The target is methyltransferase type 12 from Thalassospira.

Target sequence: MDRNKKFWDKIAKRYAKNPVRNMQAYQATLDHTRKHLTRDDKVLEVGCGTGTTALLLAPDVRHITATDLSTVMIDIAQAKLAPVAGENANTVENVHFKTGTLSDQSLDGETYDAVLAFNFLHLVADRPAALGKINTLLQSDGLLISKTICLGEKNILWHILIRAMQAIGIAPYLDFVRYDEIATQITNAGFKIVETGLYPASSNSRFIVARKI

Starting minibinder: SKKEDDDNAKFLFMMLYVLIMQLLENGENAEDPQLMEQLESLKKEFFEKVKSKKSRKIFSILYDTTIALLKM

A model of the two together, with the target as the first chain:
């Protein structure tokens, strides 16, 4: 059983009650993503969590399929599609949430104009394999749009703290990926980088838009 | 009960980890009053819900290390 699934299932309800901590940074990520999307795009989001990003981007695209390995996260996301009397008359109708991973056969036979991977790639144990699967899911000239927490740039004391938390069983798997490492892995997986940045400049999450070659 | 105490400790340790990851994602530091309020609130909740001296000691070490690193 995936260690990360167990972790996120356990804390999902508490996590979902907390609002976005840095709305300005979140909005910047949305703005830089929207620049590359059109109303004709079929989009896949991997690691969608409680579905906030998928729901906010839905008006800009044709359709979003949004997946997460956590059943509890998807249950929370799915509940957001239900009509709420008096307040949410304009329910989003072009988003499909499903529990799953990149390796699930339920994604086979579909190709997408864009794949979104926000706060996802640093949590993947076999990142080259995940990037390879994403490449096969994209149309020619399709886009991988990612934002990846790059803790490899942080000093060793943060690494020691996080590794200690992992050793006592209170933290999920994660990788201390560097800025250059994630970019290199993306290009090695058959992509050409179109945009990269830190939004805002203080962010430890590297934003990358990469086109399938 | 001891089991409830242990379950509360594990859950709140996991929430400390989530908060650490969120602050690292955004590059937040100790001068952010909202961050410091959330960290202090979590500490308060831990000591209200968890009575084990061992768990409290571990939490204090992790929490104080986090605060020290944020101030670097």
């Amino acid at each position: 059983m995936d260690r990360n699934k167990k972790f996120w299932d356990k804390i999902a309800k508490r996590y979902a009650k907390n609002p976005v901590r840095n709305m300005q940074a979140y909005q910047a990520t949305l703005d830089h993503t929207r620049k590359h999307l059109t109303r004709d795009d079929k989009v896949l989001e991997v690691g969608c969590g409680t579905g906030t990003t998928a729901l906010l981007l839905a008006p800009d695209v044709r359709h979003i399929t949004a997946t997460d390995l956590s059943t509890v996260m998807i249950d929370i996301a799915q509940a957001k599609l239900a009509p709420v009397a008096g307040e949410n008359a304009n329910t989003v109708e072009n988003v499909h949430f499903k529990t799953g991973t990149l390796s699930d056969q339920s994604l086979d036979g579909e190709t997408y104009d864009a794949v979104l991977a926000f706060n996802f790639l640093h949590l993947v144990a076999d990142r080259p394999a995940a990037l390879g699967k994403i490449n096969t899911l994209l149309q020619s000239d399709g886009l991988l749009i990612s934002k990846t927490i790059c803790l490899g740039e942080k000093n060793i004391l943060w690494h020691i703290l996080i590794r200690a938390m992992q050793a006592i069983g209170i933290a999920p798997y994660l990788d201390f990926v560097r800025y250059d490492e994630i970019a290199t892995q993306i290009t090695n997986a058959g992509f050409k980088i179109v945009e990269t940045g830190l939004y805002p400049a203080s962010s430890n999450s590297r934003f990358i838009v990469a086109r399938k070659i | 009960s001891k089991k409830e105490d242990d379950d509360n400790a594990k859950f709140l340790f996991m929430m400390l980890y989530v908060l650490i990851m969120q602050l690292l994602e955004n590059g937040e530091n100790a001068e952010d009053p909202q961050l410091m309020e959330q960290l202090e609130s979590l500490k308060k909740e831990f000591f209200e819900k968890v009575k084990s001296k061992k768990s409290r000691k571990i939490f204090s070490i992790l929490y104080d290390t986090t605060i020290a690193l944020l101030k670097m």

All structures and binding effects here are computed and would need experiments to confirm them.

The first design changes the binder's E to L at position 28, in a loop, and L to V at position 35, in helix 2. The original residues graze target N22 and R21, respectively. Set against the start, the variant is predicted to bind the same. L28 only brushes target V20 and V35 has no lasting contact, suggesting that both are peripheral. As with any tie, the mutations are dropped, so the start remains the working design.

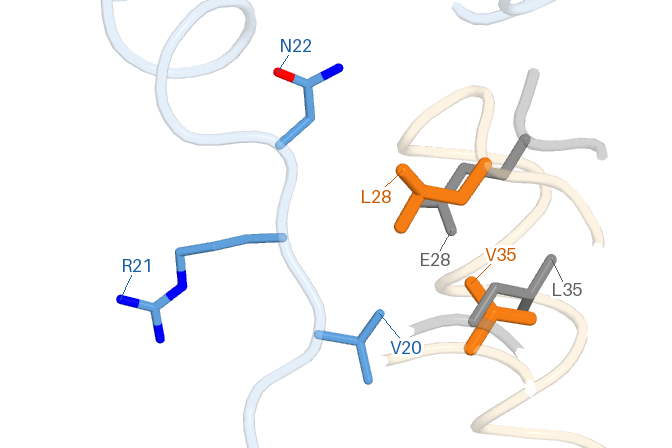
E to L at position 28 and L to V at position 35, with old side chains gray, new ones orange, and target V20, R21 and N22 blue. Here and below, any dashes link polar atoms that lie close in one sampled model; a bond that most other predictions lack is treated as absent in the text.

In binder helix 1, E to Q at position 25 comes with N to D at position 26. E25 hydrogen-bonds to target N119 and rests on I149, while N26 lies against target N22. With these mutations, the modelled complex stays as stable as before. Q25 loses the N119 bond and D26 gains a salt bridge to target K147, changes that may offset each other.

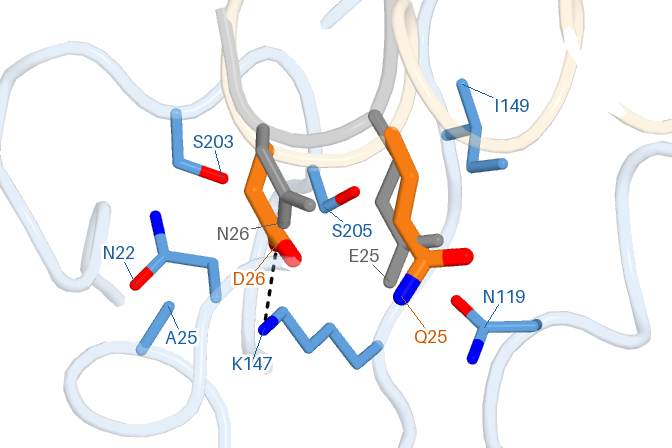
E to Q at position 25 and N to D at position 26, with target N22, N119, K147 and I149.

Next is Y to F at position 17 of helix 1, where the tyrosine sits among target F7, M165, A171, P172 and L174. This variant is predicted to bind better and becomes the working design. F17 keeps the same neighbours, so the likely benefit is that a largely nonpolar pocket no longer has to bury a hydroxyl.

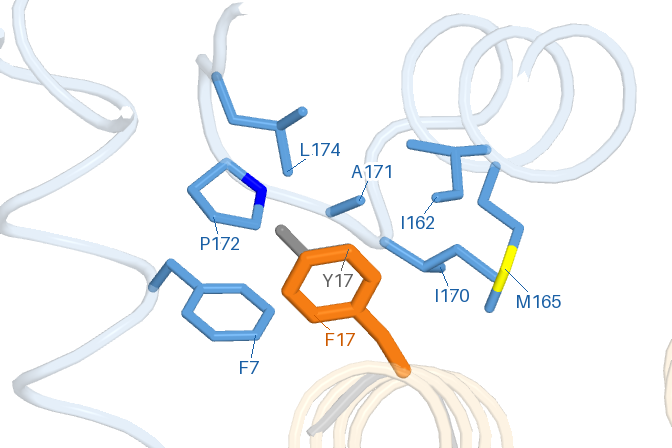
Y to F at position 17, with target F7, M165, P172 and L174.

D to S at position 32 replaces a loop residue that forms a salt bridge with target R21. If the binder acquires it, the complex is expected to be just as stable. Serine makes no persistent contact, which suggests the bridge adds little.

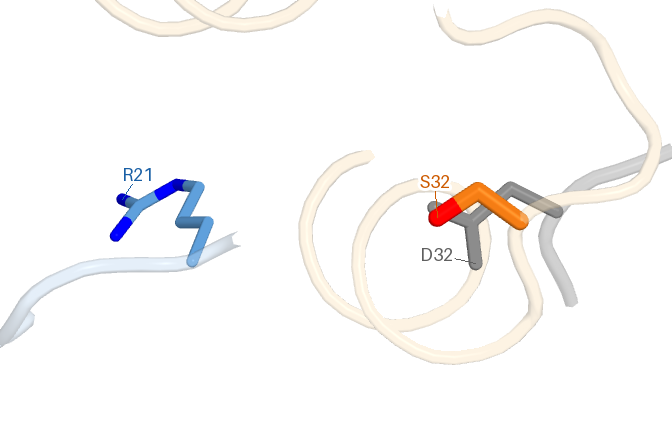
D to S at position 32, with target R21.

L to F at position 24 alters a helix 1 residue lying against target L151, K154 and W158. Compared with the working design, it produces tighter predicted binding and is kept. F24 meets the same side chains, and its backbone hydrogen-bonds to that of target N204. The larger ring probably fills this mostly hydrophobic site more fully, though new hydrogen bonds from binder Q22 to target R21 and binder G27 to target S202 may also help.

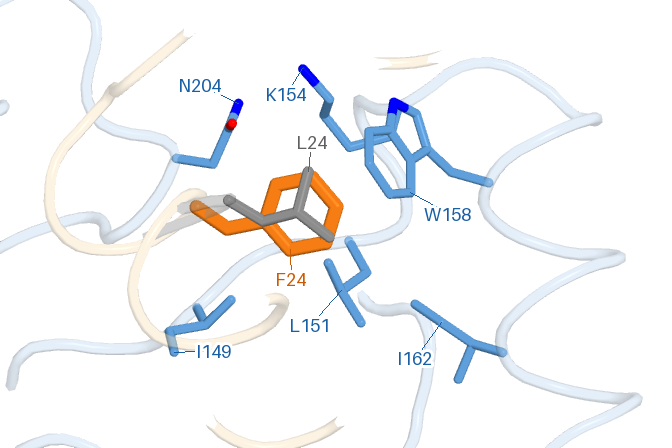
L to F at position 24, with target L151, K154, W158 and N204.

Q to Y at position 38 is paired with T to I at position 66. Q38, in helix 2, hydrogen-bonds to target R21, and T66, in helix 3, leans on target W158. When both are applied, predicted binding persists unchanged. Y38 bonds to target N18 instead, perhaps an even trade, while I66 only skims target W158 and L161.

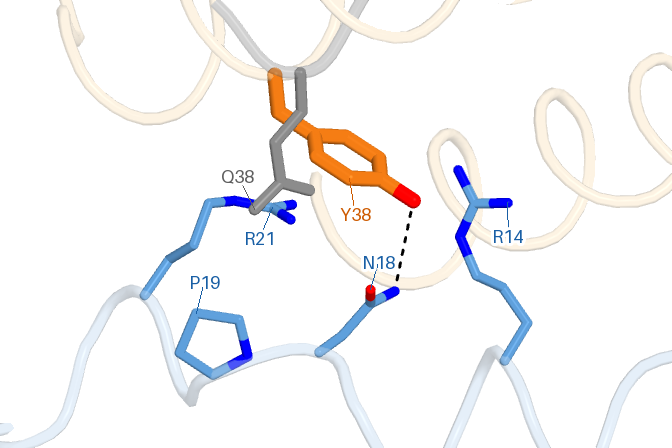
Q to Y at position 38, with target N18 and R21.

Another design combines E to W at position 45, in helix 2, with T to F at position 65, in helix 3. E45 forms a salt bridge with target R14, and T65 touches target L161. Variant and working design are computed to bind alike. Each ring lies on its predecessor's partner, so extra packing may merely compensate for the lost charge pair.

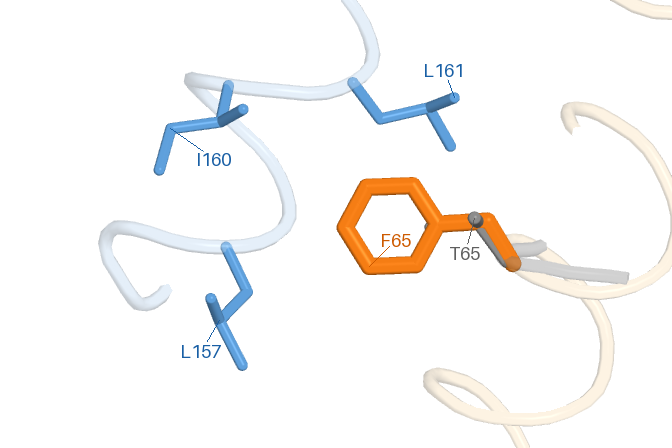
T to F at position 65, with target L157, I160 and L161.

Helix 1 then takes F to L at position 11 and F to M at position 13. F11 contacts target K10, I11 and R14, and F13 contacts target I170. Owing to the pair, the modelled complex strengthens, and both mutations join the working design. L11 retains target K10 and I11, M13 retains I170, and the binder's K10 now meets the target's K10. Flexible side chains may fit here more easily than rings, but neither mutation can be credited alone.

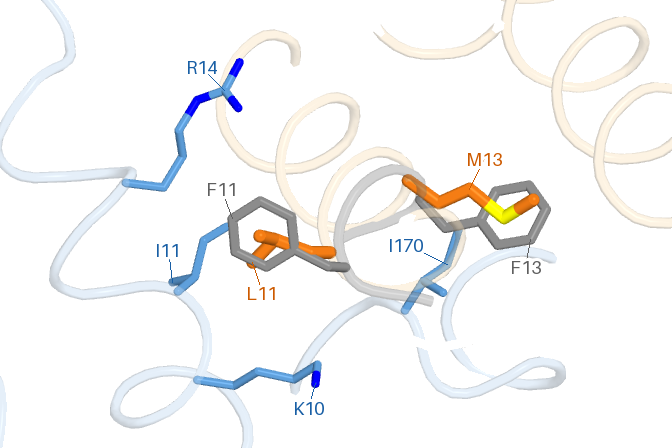
F to L at position 11 and F to M at position 13, with target K10, I11, R14 and I170.

E to D at position 28 accompanies T to A at position 65. In the working design, E28 now pairs with target R21, and T65 rests on target L161. The variant is predicted to bind about equally well. D28 preserves the salt bridge and A65 hardly reaches L161, so, with both a large and a small replacement tolerated, position 65 seems to matter little.

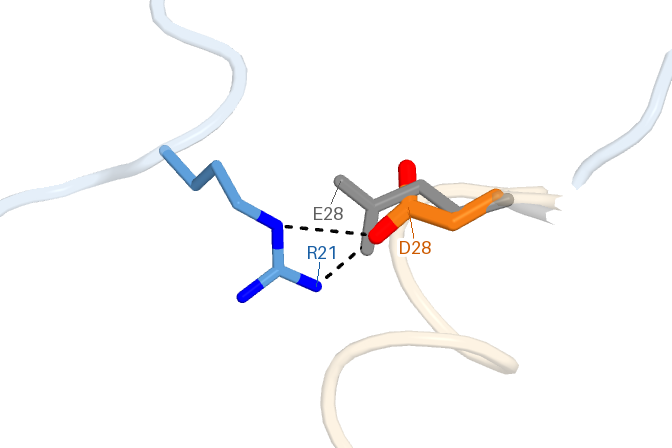
E to D at position 28, with target R21.

L to V at position 23, in helix 1, comes with Q to E at position 38. L23 grazes target R21 and W158, and Q38 hydrogen-bonds to that arginine. Assuming both changes, the complex is expected to be as stable as before. V23 stays marginal, and E38 forms a salt bridge with R21 that may be worth no more than the bond it replaces.

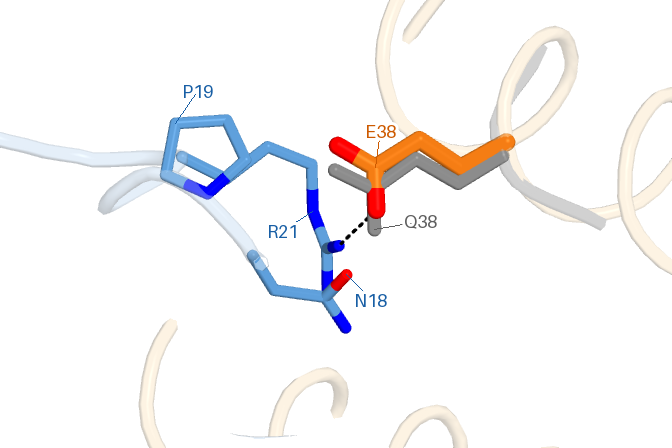
Q to E at position 38, with target N18, P19 and R21.

L to A at position 19 replaces a helix 1 side chain in light contact with target N18 and R21. It produces computed binding equivalent to the working design's. A19 still brushes R21, and the leucine probably had little contact to lose.

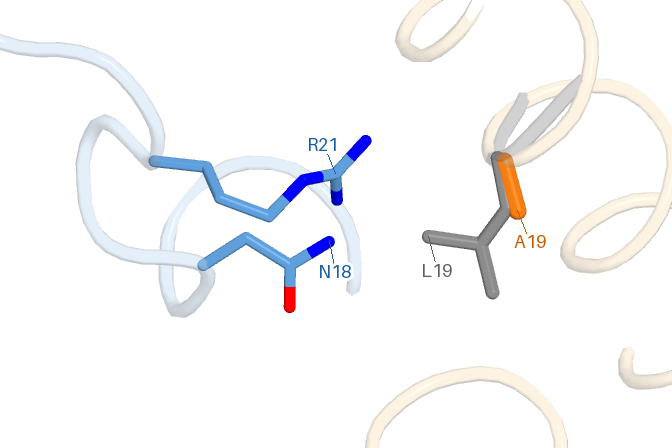
L to A at position 19, with target N18 and R21.

L to E at position 11 puts a charge where leucine lies against target K10 and I11. With it applied, the binder's hold is predicted to remain unchanged. E11 gives up that packing for a salt bridge with target R14, plausibly an exchange of similar value.

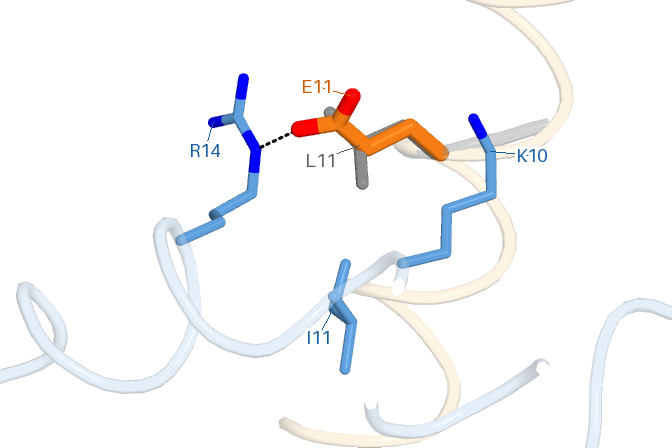
L to E at position 11, with target K10, I11 and R14.

F to R at position 24 is combined with L to E at position 69. F24 contacts target L151, K154, W158 and N204, while L69, in helix 3, sits against target L157, W158 and L161. Versus the working design, the variant is predicted to bind more weakly, and it is set aside. R24 brings its positive charge close to target K154, and E69 loses L161, although they gain hydrogen bonds to target N204 and N155, respectively. Repulsion and the cost of placing charges on a hydrophobic surface are likely causes, but each mutation's share is unknown.

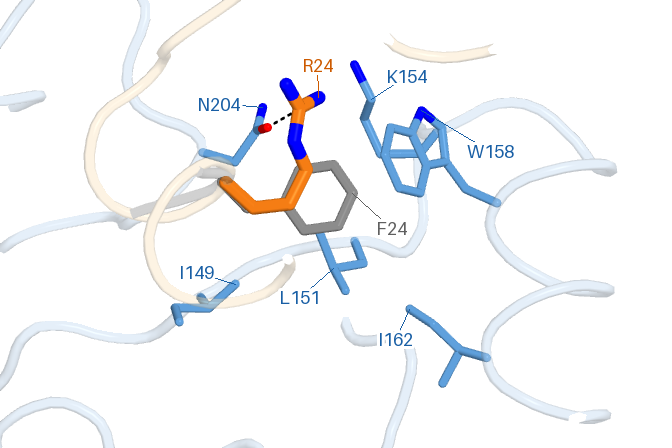
F to R at position 24, with target L151, K154, W158 and N204.

Helix 1 next receives V to M at position 18 and N to W at position 26. V18 touches target I11 and Y15, and N26 touches target N22. With these mutations, the modelled complex holds together as before. M18 additionally reaches target F7 and W8, and W26 spreads over target V20, A25 and Y26. The contacts do not explain why the broader packing brings no gain.

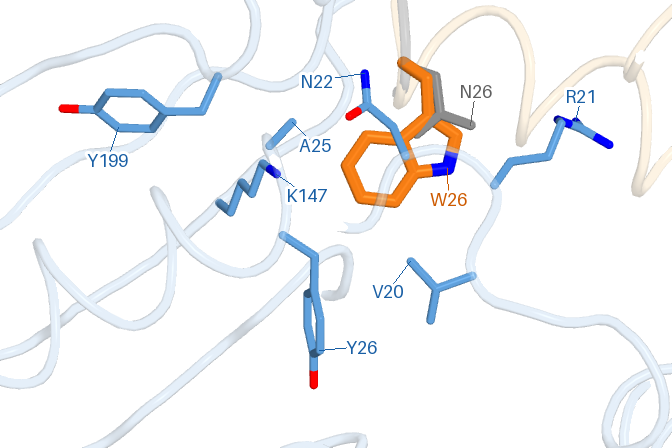
N to W at position 26, with target V20, N22, A25 and Y26.

K to N at position 10 replaces the helix 1 lysine that lies against the target's own K10. This variant is expected to bind about equally well. N10 only grazes target I170, and relief from a nearby like charge may balance the lost packing.

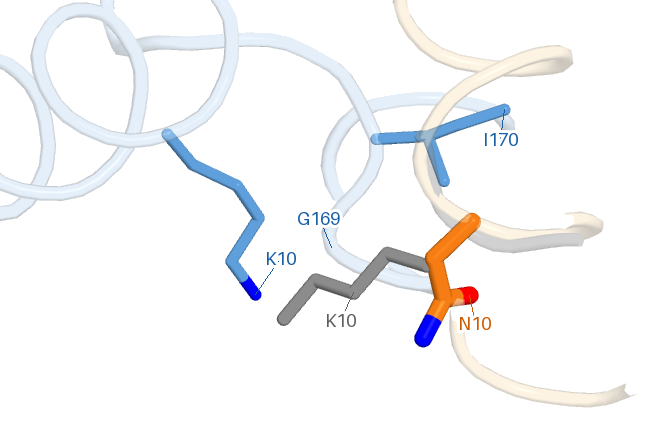
K to N at position 10, with target K10, G169 and I170.

E to Q at position 25 now appears alone, at the residue that hydrogen-bonds to target N119 and rests on I149. If the binder takes it, predicted stability stays the same. Q25 loses the N119 bond but keeps I149 and a backbone hydrogen bond to target S203, so the charge appears dispensable.

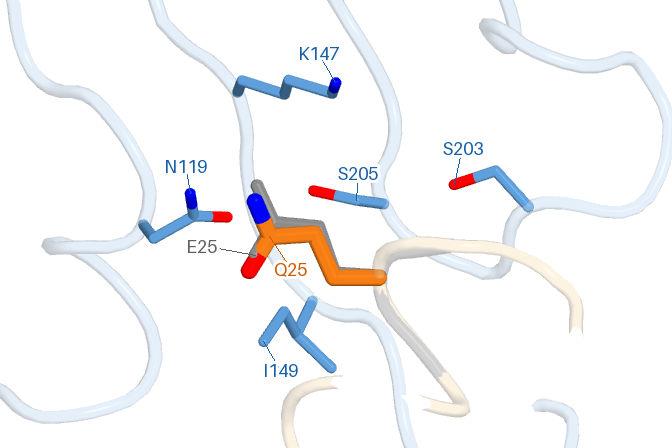
E to Q at position 25, with target N119, I149 and S203.

L to V at position 19 is paired with Q to E at position 34, in helix 2. L19 skims target N18 and R21, and Q34 lies against that arginine. Compared with the working design, the pair produces equivalent predicted binding. Both new residues barely reach R21 and E34 forms no salt bridge, suggesting that these positions contribute little.

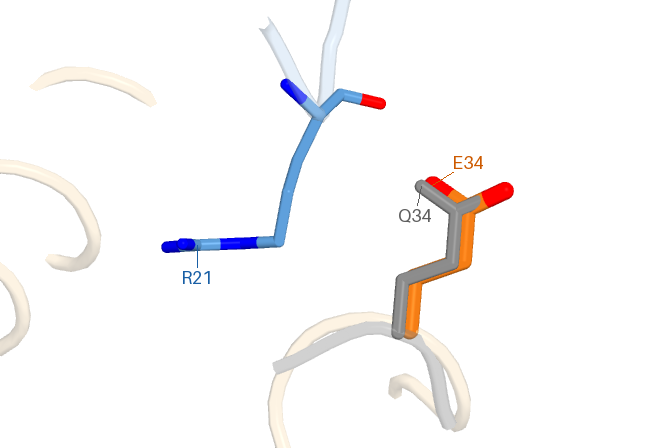
Q to E at position 34, with target R21.

The best design overall carries F to L at position 11, F to M at position 13, Y to F at position 17 and L to F at position 24. It is predicted to bind far better than the start, with a confidently modelled interface.

Final sequence: SKKEDDDNAKLLMMMLFVLIMQLFENGENAEDPQLMEQLESLKKEFFEKVKSKKSRKIFSILYDTTIALLKM

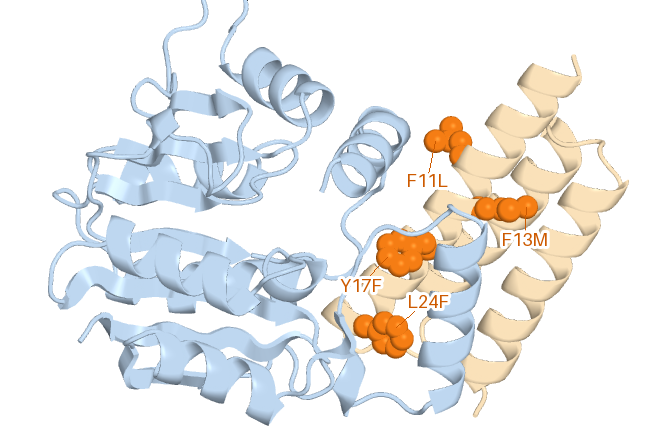
The whole final complex, with the target pale blue, the binder pale orange and side chains that differ from the start as orange spheres.

The predictions favor a binder whose helix 1 presents a hydrophobic face. They prefer phenylalanine to tyrosine at position 17, among target F7, P172 and L174, and to leucine at position 24, against target L151 and W158. Binder L11 and M13 together do better than two phenylalanines, although glutamate serves equally at position 11. In the model, binder M14, V18, I20 and M21 extend this face, while L69 and L70 of helix 3 cover the patch around target W158.

Rearranging polar contacts around target R14 and R21 brings no predicted gain, nor do the designs with added bulk at binder positions 18, 26, 45 and 65. What the predictions advise against is charging positions 24 and 69 together, where a phenylalanine and a leucine better suit the target's nonpolar surface.